# Nanobody swaps against a carboxypeptidase regulatory-like domain-containing protein

Target, from Pseudomonadota (possibly one domain of the protein): MNTTAHLLLAAALLTAPAAFAHGPAFDCYLEGAGGVKCEAGFTDGSSAAGRTIQVRDSRGKVLLEGPVAADGSYRFQAPSGDYAVTFLGGDGHDATLQSFDITQ

Starting nanobody (VHH): EVQLLESGGGEVQPGGSLRLSCAASGSTSSNSWMSWYRQAPGKQREWVSTISSRGATYYAESVKGRFTISRDNAKNTLYLQMSSLRAEDTAVYYCARYERLTGLGEENADYWGQGTLVTVKP

Computed backbone of the complex, before any changes:
Amino acid sequence: MNTTAHLLLAAALLTAPAAFAHGPAFDCYLEGAGGVKCEAGFTDGSSAAGRTIQVRDSRGKVLLEGPVAADGSYRFQAPSGDYAVTFLGGDGHDATLQSFDITQ
Amino acid sequence: EVQLLESGGGEVQPGGSLRLSCAASGSTSSNSWMSWYRQAPGKQREWVSTISSRGATYYAESVKGRFTISRDNAKNTLYLQMSSLRAEDTAVYYCARYERLTGLGEENADYWGQGTLVTVKP
Repeated sequence: MNTTAHLLLAAALLTAPAAFAHGPAFDCYLEGAGGVKCEAGFTDGSSAAGRTIQVRDSRGKVLLEGPVAADGSYRFQAPSGDYAVTFLGGDGHDATLQSFDITQ
Repeated sequence: EVQLLESGGGEVQPGGSLRLSCAASGSTSSNSWMSWYRQAPGKQREWVSTISSRGATYYAESVKGRFTISRDNAKNTLYLQMSSLRAEDTAVYYCARYERLTGLGEENADYWGQGTLVTVKP
């Protein structure tokens, strides 16, 4: 019965490749009237819907937090002063944009 | 209806350069993400690079440092500048356009071009 060797191979395949083609894609831009639209997805085709976006002030305090919507978007009103926007993609696939890089 | 038309493929020596273009017609330029894929003979299509609507760029590890994706929104055109080409880069290159960001994989692209062949001579 050769099932033992197949079980070991299956276990190795299960530990394989979290890094395999799975990277974040994250960008934000100004929509006017103080609005910011962010867009998030993963390059392997998996959805970013439900993953968390955080908006932090210059001291790191979370000002706003919410999920990526089903269409891959997250919108918020820009806070006063400098801020950063972080996409929490999981498994080391986080991405951050600084407010001074968020343009039209 | 959006059409995507790739061009710029051809034969090149190892270490050489090519610039691919993908012209879009029938769309406004603003809020779509676009990607390049490639398919070598006998292989599955693989992701190469993605650019956001605003111009943020993402690359497969196999092409980082050698390929540059860019776009010209006034011309509705996507580019792939390929440098330091190797035999394993031989493939048909396809551009893809996404209307929604539910995922950026091959299955979620809404429009595809016909492809342009790149051959890196052995």

The site on the target combined strand residues, including Ala25, Phe26, Tyr29 and the acidic Asp27 and Glu39, with loops around Phe42 to Ser47 and Asp71. The starting binder met the strands mainly through CDR1 and CDR2, while CDR3 reached the loops and framework Trp47 rested on target Thr43. Numbering runs sequentially along each chain and follows no antibody scheme.

All structures and changes in binding described here were computed, not measured.

## Design 1: L101P

When introduced into the starting binder, L101P had essentially no predicted effect on binding and was not kept. Leu101 in CDR3 had packed against target Glu39 and shared a backbone hydrogen bond with target Asp71. Proline, which has no backbone NH, lost that bond but lay against target Glu39 and Gly72. Binder Thr102 gained hydrogen bonds to the target backbone at Ala70, Asp71 and Gly72, which may have compensated.

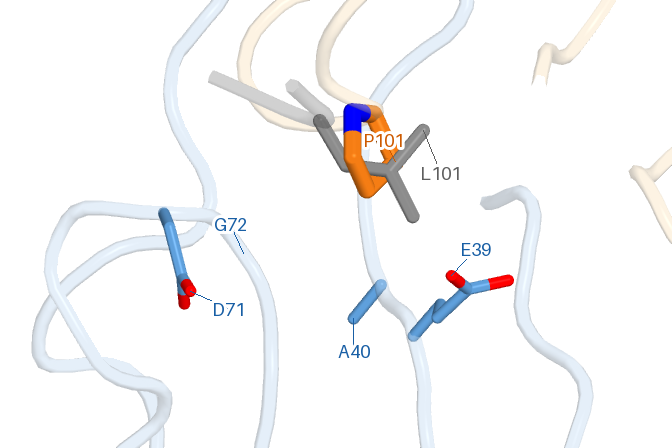
L101P is shown with the old side chain in gray, the new one in orange, and target Glu39, Ala40, Asp71 and Gly72 in blue. These views use one predicted model apiece and draw its polar contacts as dashes; some don't hold up in repeat predictions, and the text doesn't count them.

## Design 2: S52K

With S52K, the binder was expected to bind far less tightly. Ser52 in CDR2 had sat against target Asp27 and hydrogen-bonded to it, whereas the lysine variant could not be placed reliably. Although lysine complements aspartate in charge, it was probably too long for this close contact.

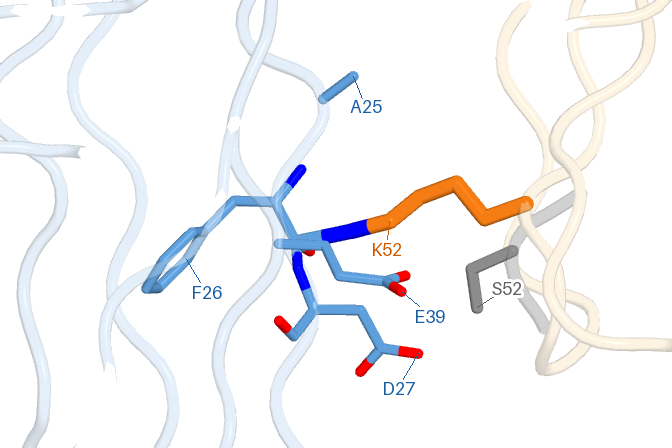
S52K is shown with target Ala25, Phe26, Asp27 and Glu39.

## Design 3: A56N

Given A56N, the variant was expected to roughly equal the running best, so alanine stayed. Asparagine preserved this CDR2 position's packing against target Asp27 and added a hydrogen bond to it. The bond may only have repaid the cost of stripping water from the polar groups.

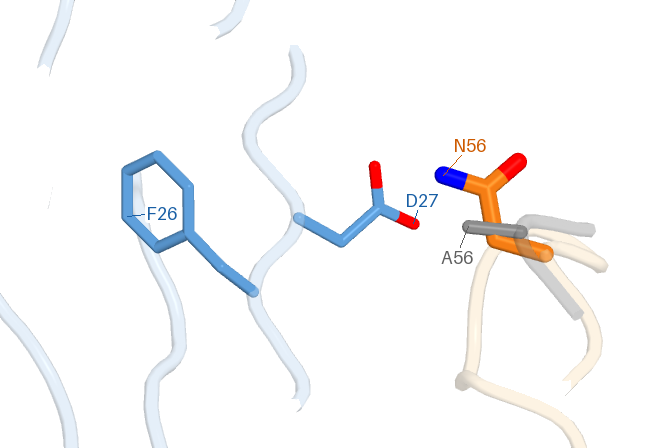
A56N is shown with target Phe26 and Asp27.

## Design 4: L101H

The L101H variant, set against the running best, was a weaker predicted binder. Leucine's packing against target Glu39 and backbone bond to Asp71 gave way to an uncertain binding arrangement. A rigid, polar imidazole may fit here less well than an aliphatic side chain.

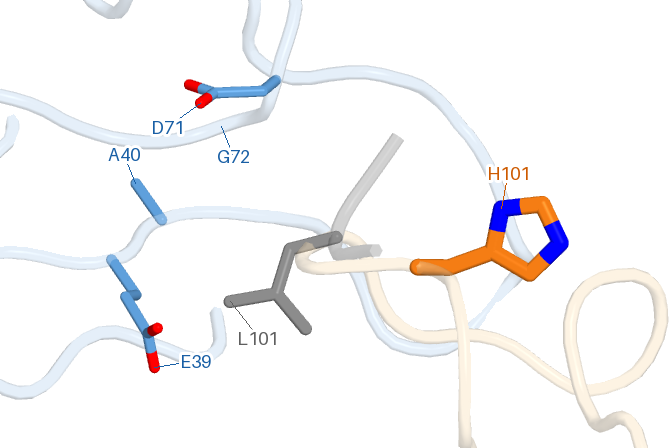
L101H is shown with target Glu39, Ala40, Asp71 and Gly72.

## Design 5: R54S

Due to R54S, the modelled interaction was undermined. Arg54 in CDR2 had packed against target Asp27 and Tyr29, formed a salt bridge with Asp27, and hydrogen-bonded to the target backbone at Cys28 and Asp101. The serine variant yielded no dependable complex, plausibly because it lacked arginine's reach and charge.

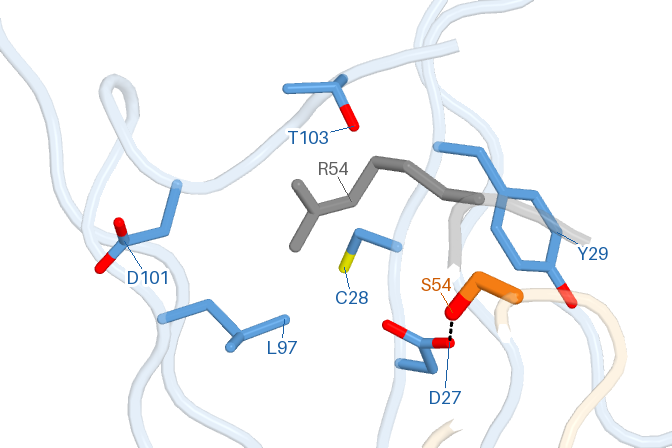
R54S is shown with target residues including Asp27, Cys28, Tyr29 and Asp101.

## Design 6: T102W

When introduced into this binder, T102W was predicted to impair binding. Thr102 in CDR3 had used its backbone to hydrogen-bond to target Ser47. With tryptophan the binder's placement became uncertain, suggesting that a bulky ring was hard to accommodate where the main chain approached the target.

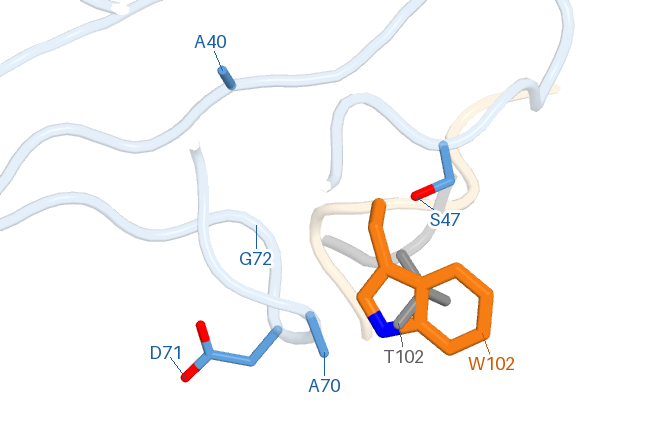
T102W is shown with target Ala40, Ser47, Ala70, Asp71 and Gly72.

## Design 7: S32Y

With S32Y, the binder was expected to bind far more tightly, and this became the running best. Neither serine nor tyrosine at this CDR1 position touched the target consistently. Elsewhere, binder Trp33 lost its packing against target Phe26, and binder Asn108 its hydrogen bond to the backbone of target Gly45. The contacts did not explain the gain, though tyrosine might have steadied the binder's own loops. Subsequent designs carried S32Y.

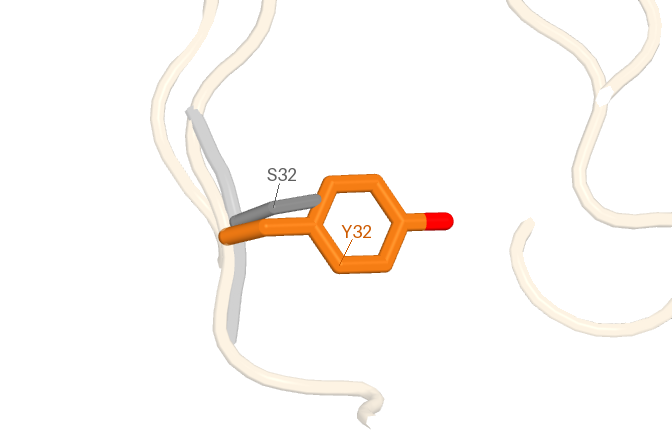
S32Y is shown with no target residue near enough to draw.

## Design 8: W33K

Given W33K, the variant was expected to fall far short of the running best. Trp33 in CDR1 had covered target Ala25, Asp27 and Glu39 and hydrogen-bonded to Glu39. No convincing complex emerged with lysine. A positive charge near these acids apparently could not replace the indole's broad, flat surface.

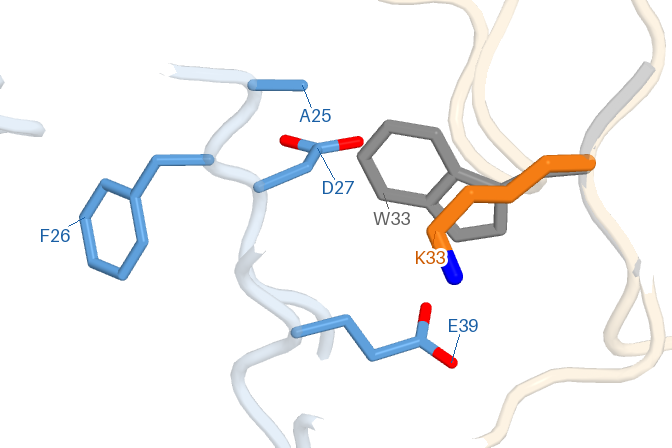
W33K is laid onto the earlier design's pose, with target Ala25, Phe26, Asp27 and Glu39.

## Design 9: N31L

The N31L variant, set against the running best, was predicted to be a much weaker binder. Asn31 in CDR1 had hydrogen-bonded to target Tyr29, whereas leucine only packed against it. The backbone bond between binder Leu104 and target Phe42 also disappeared, so the polar contact may have helped seat the binder as a whole.

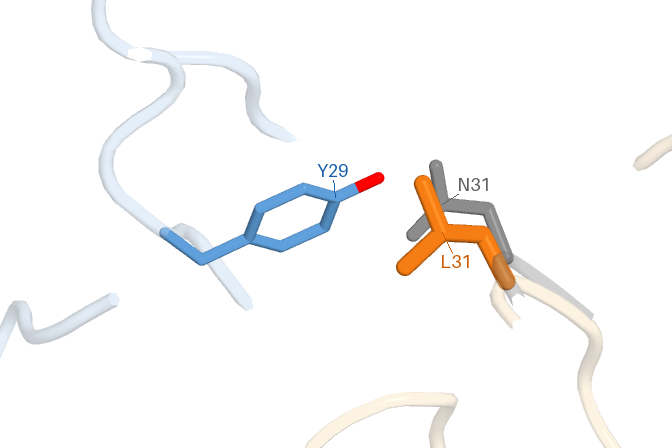
N31L is shown with target Tyr29.

## Design 10: Y58F

Due to Y58F, the computed interaction was greatly reinforced, and the swap joined S32Y in the running best. Tyr58 in CDR2 had packed against target Ala25 and hydrogen-bonded to the backbone of Phe26. Phenylalanine gave up that bond and packed against both residues. This nonpolar patch probably suited a plain ring better than one with a hydroxyl to bury.

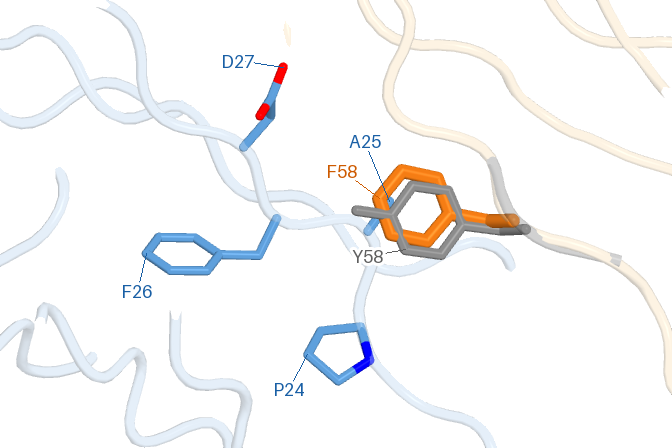
Y58F is shown with target Pro24, Ala25, Phe26 and Asp27.

## Design 11: A56S

When introduced into the running best, A56S impaired predicted binding. Serine kept alanine's packing against target Asp27 and added a hydrogen bond, as asparagine had in an earlier background. Neither bond brought a benefit, and the contacts alone did not explain why serine lost ground.

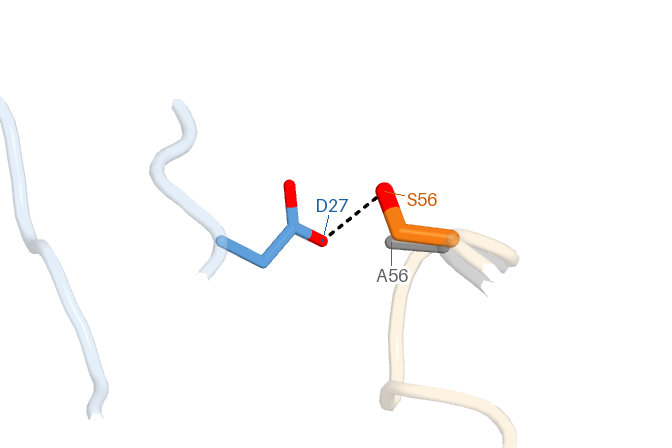
A56S is shown with target Asp27.

## Design 12: L101K

With L101K, the binder was expected to bind much less tightly. In the running best, Leu101 lay against target Glu39 and Ala40 and held its backbone bond to Asp71. Lysine merely grazed Asp71. Together with the proline and histidine results, this suggested that nonpolar packing mattered more here than matching the nearby charges.

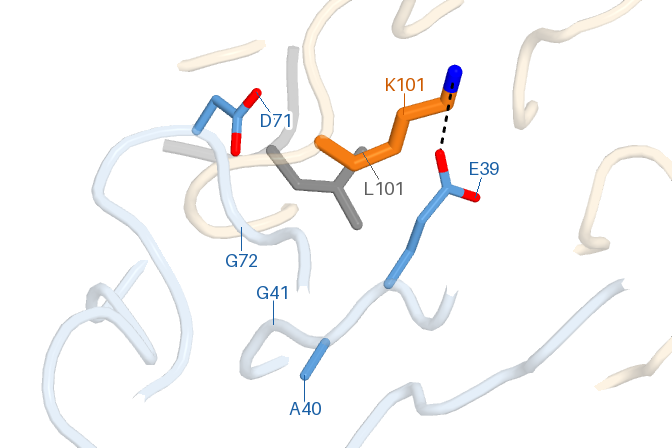
L101K is shown with target Glu39, Ala40, Gly41, Asp71 and Gly72.

## Design 13: L104Y

Given L104Y, the variant was expected to trail the running best by a wide margin. Leu104 in CDR3 had rested on target Gly41 and paired its backbone with that of Phe42. The tyrosine variant had no trustworthy placement, perhaps because the larger ring kept the backbones apart.

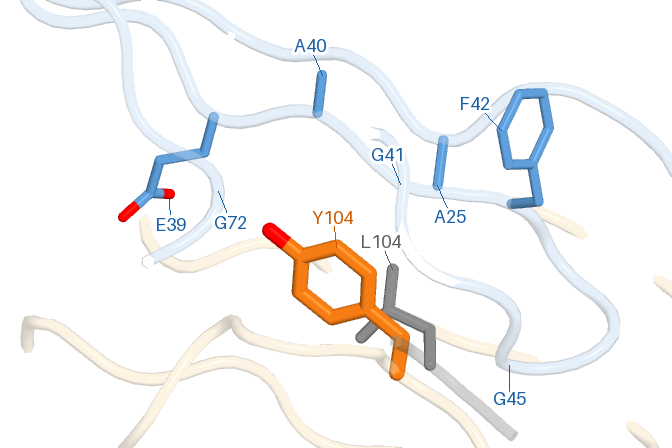
L104Y is shown with target residues including Ala40, Gly41 and Phe42.

## Design 14: G103D

The G103D variant was a far weaker predicted binder than the running best. Gly103 in CDR3 had only brushed target Phe42, Gly45 and Ser46, yet aspartate left the complex poorly defined. It may have crowded the loop, restricted its shape or been repelled by target Asp44.

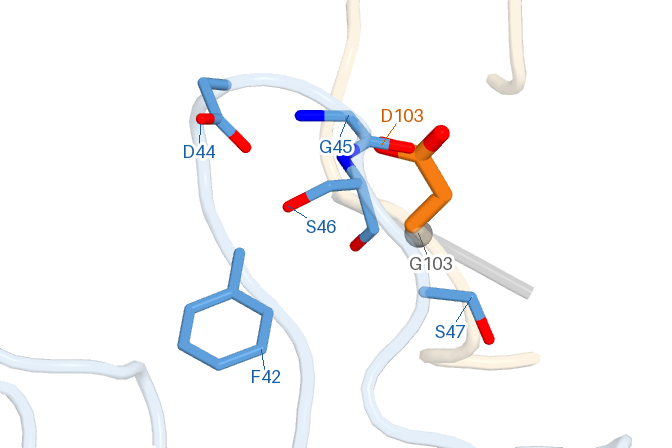
G103D is laid onto the earlier design's pose, with target Phe42, Asp44, Gly45, Ser46 and Ser47.

## Design 15: R54F

Due to R54F, the predicted interaction was severely undermined. By this stage, binder Arg54 retained only its packing against target Tyr29. Phenylalanine can stack on tyrosine, but no reliable binding mode was found. Since serine had also fared poorly, a long, positive side chain may suit this acidic neighbourhood even without a steady salt bridge.

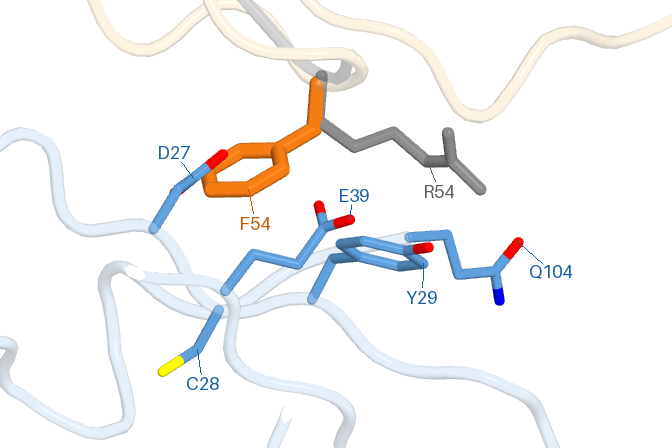
R54F is laid onto the earlier design's pose, with target Asp27, Cys28, Tyr29, Glu39 and Gln104.

## Design 16: G105S

When introduced into this binder, G105S sharply impaired modelled binding. Gly105 in CDR3 had skimmed the target loop from Phe42 to Gly45. Serine packed against target Gly45, but binder Leu104 lost its packing against target Gly41. Even a small side chain seemed enough to unseat its neighbour.

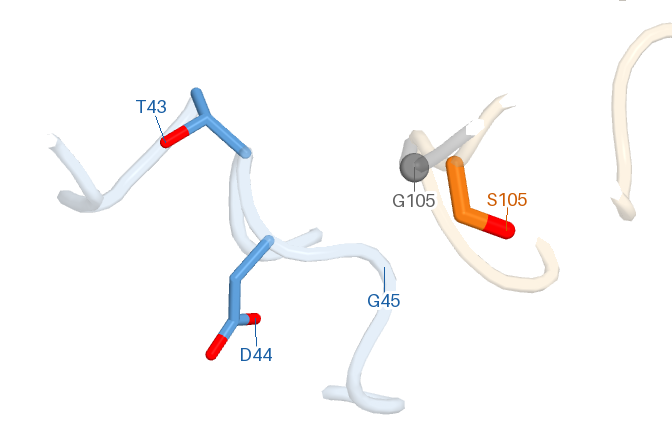
G105S is shown with target Thr43, Asp44 and Gly45.

## Design 17: F58M

With F58M, the binder was expected to bind far less tightly. Methionine kept phenylalanine's contact with target Ala25 but lost that with Phe26. Binder Arg54 regained its salt bridge to target Asp27 and its bonds to the target backbone at Cys28 and Asp101, which apparently did not make up for the missing ring.

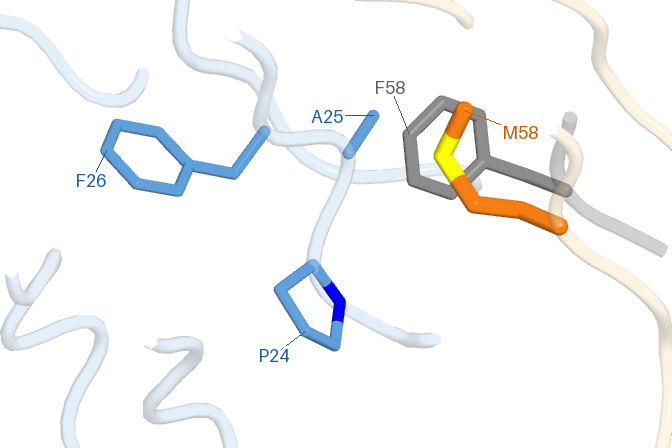
F58M is shown with target Pro24, Ala25 and Phe26.

## The overall best

Design 10, carrying S32Y and Y58F, finished as the best. It had a confidently modelled interface and was predicted to bind far better than the starting nanobody.

Final sequence: EVQLLESGGGEVQPGGSLRLSCAASGSTSSNYWMSWYRQAPGKQREWVSTISSRGATFYAESVKGRFTISRDNAKNTLYLQMSSLRAEDTAVYYCARYERLTGLGEENADYWGQGTLVTVKP

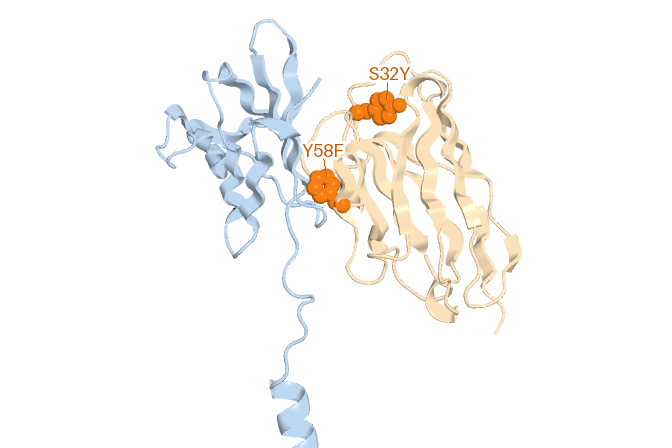
The whole final complex is shown with the target in pale blue, the binder in pale orange and the side chains changed from the start as orange spheres.

## What this target wants from a binder

Against the target's strands, the predictions favor aromatic packing from binder Trp33 and Phe58, with phenylalanine preferred over tyrosine or methionine on the target's Ala25 and Phe26 patch. They favor the binder's small Ser52 and Ala56 beside target Asp27, with asparagine tolerated at 56, and its polar Asn31 and long, positive Arg54 beside target Tyr29. Tyrosine is strongly favored at binder position 32 despite making no steady contact.

In CDR3, the predictions favor Leu101 and Leu104, which combine aliphatic packing with backbone bonds to target Asp71 and Phe42, although proline was tolerated at 101. The binder's neighbouring Thr102, Gly103 and Gly105 appear best left unchanged.

The predictions argue against extra bulk in this CDR3 stretch, and against lysine at binder positions 33, 52 or 101, however inviting the nearby acids look. Added hydrogen bonds did not by themselves improve predicted binding, and close fit appeared to count for more.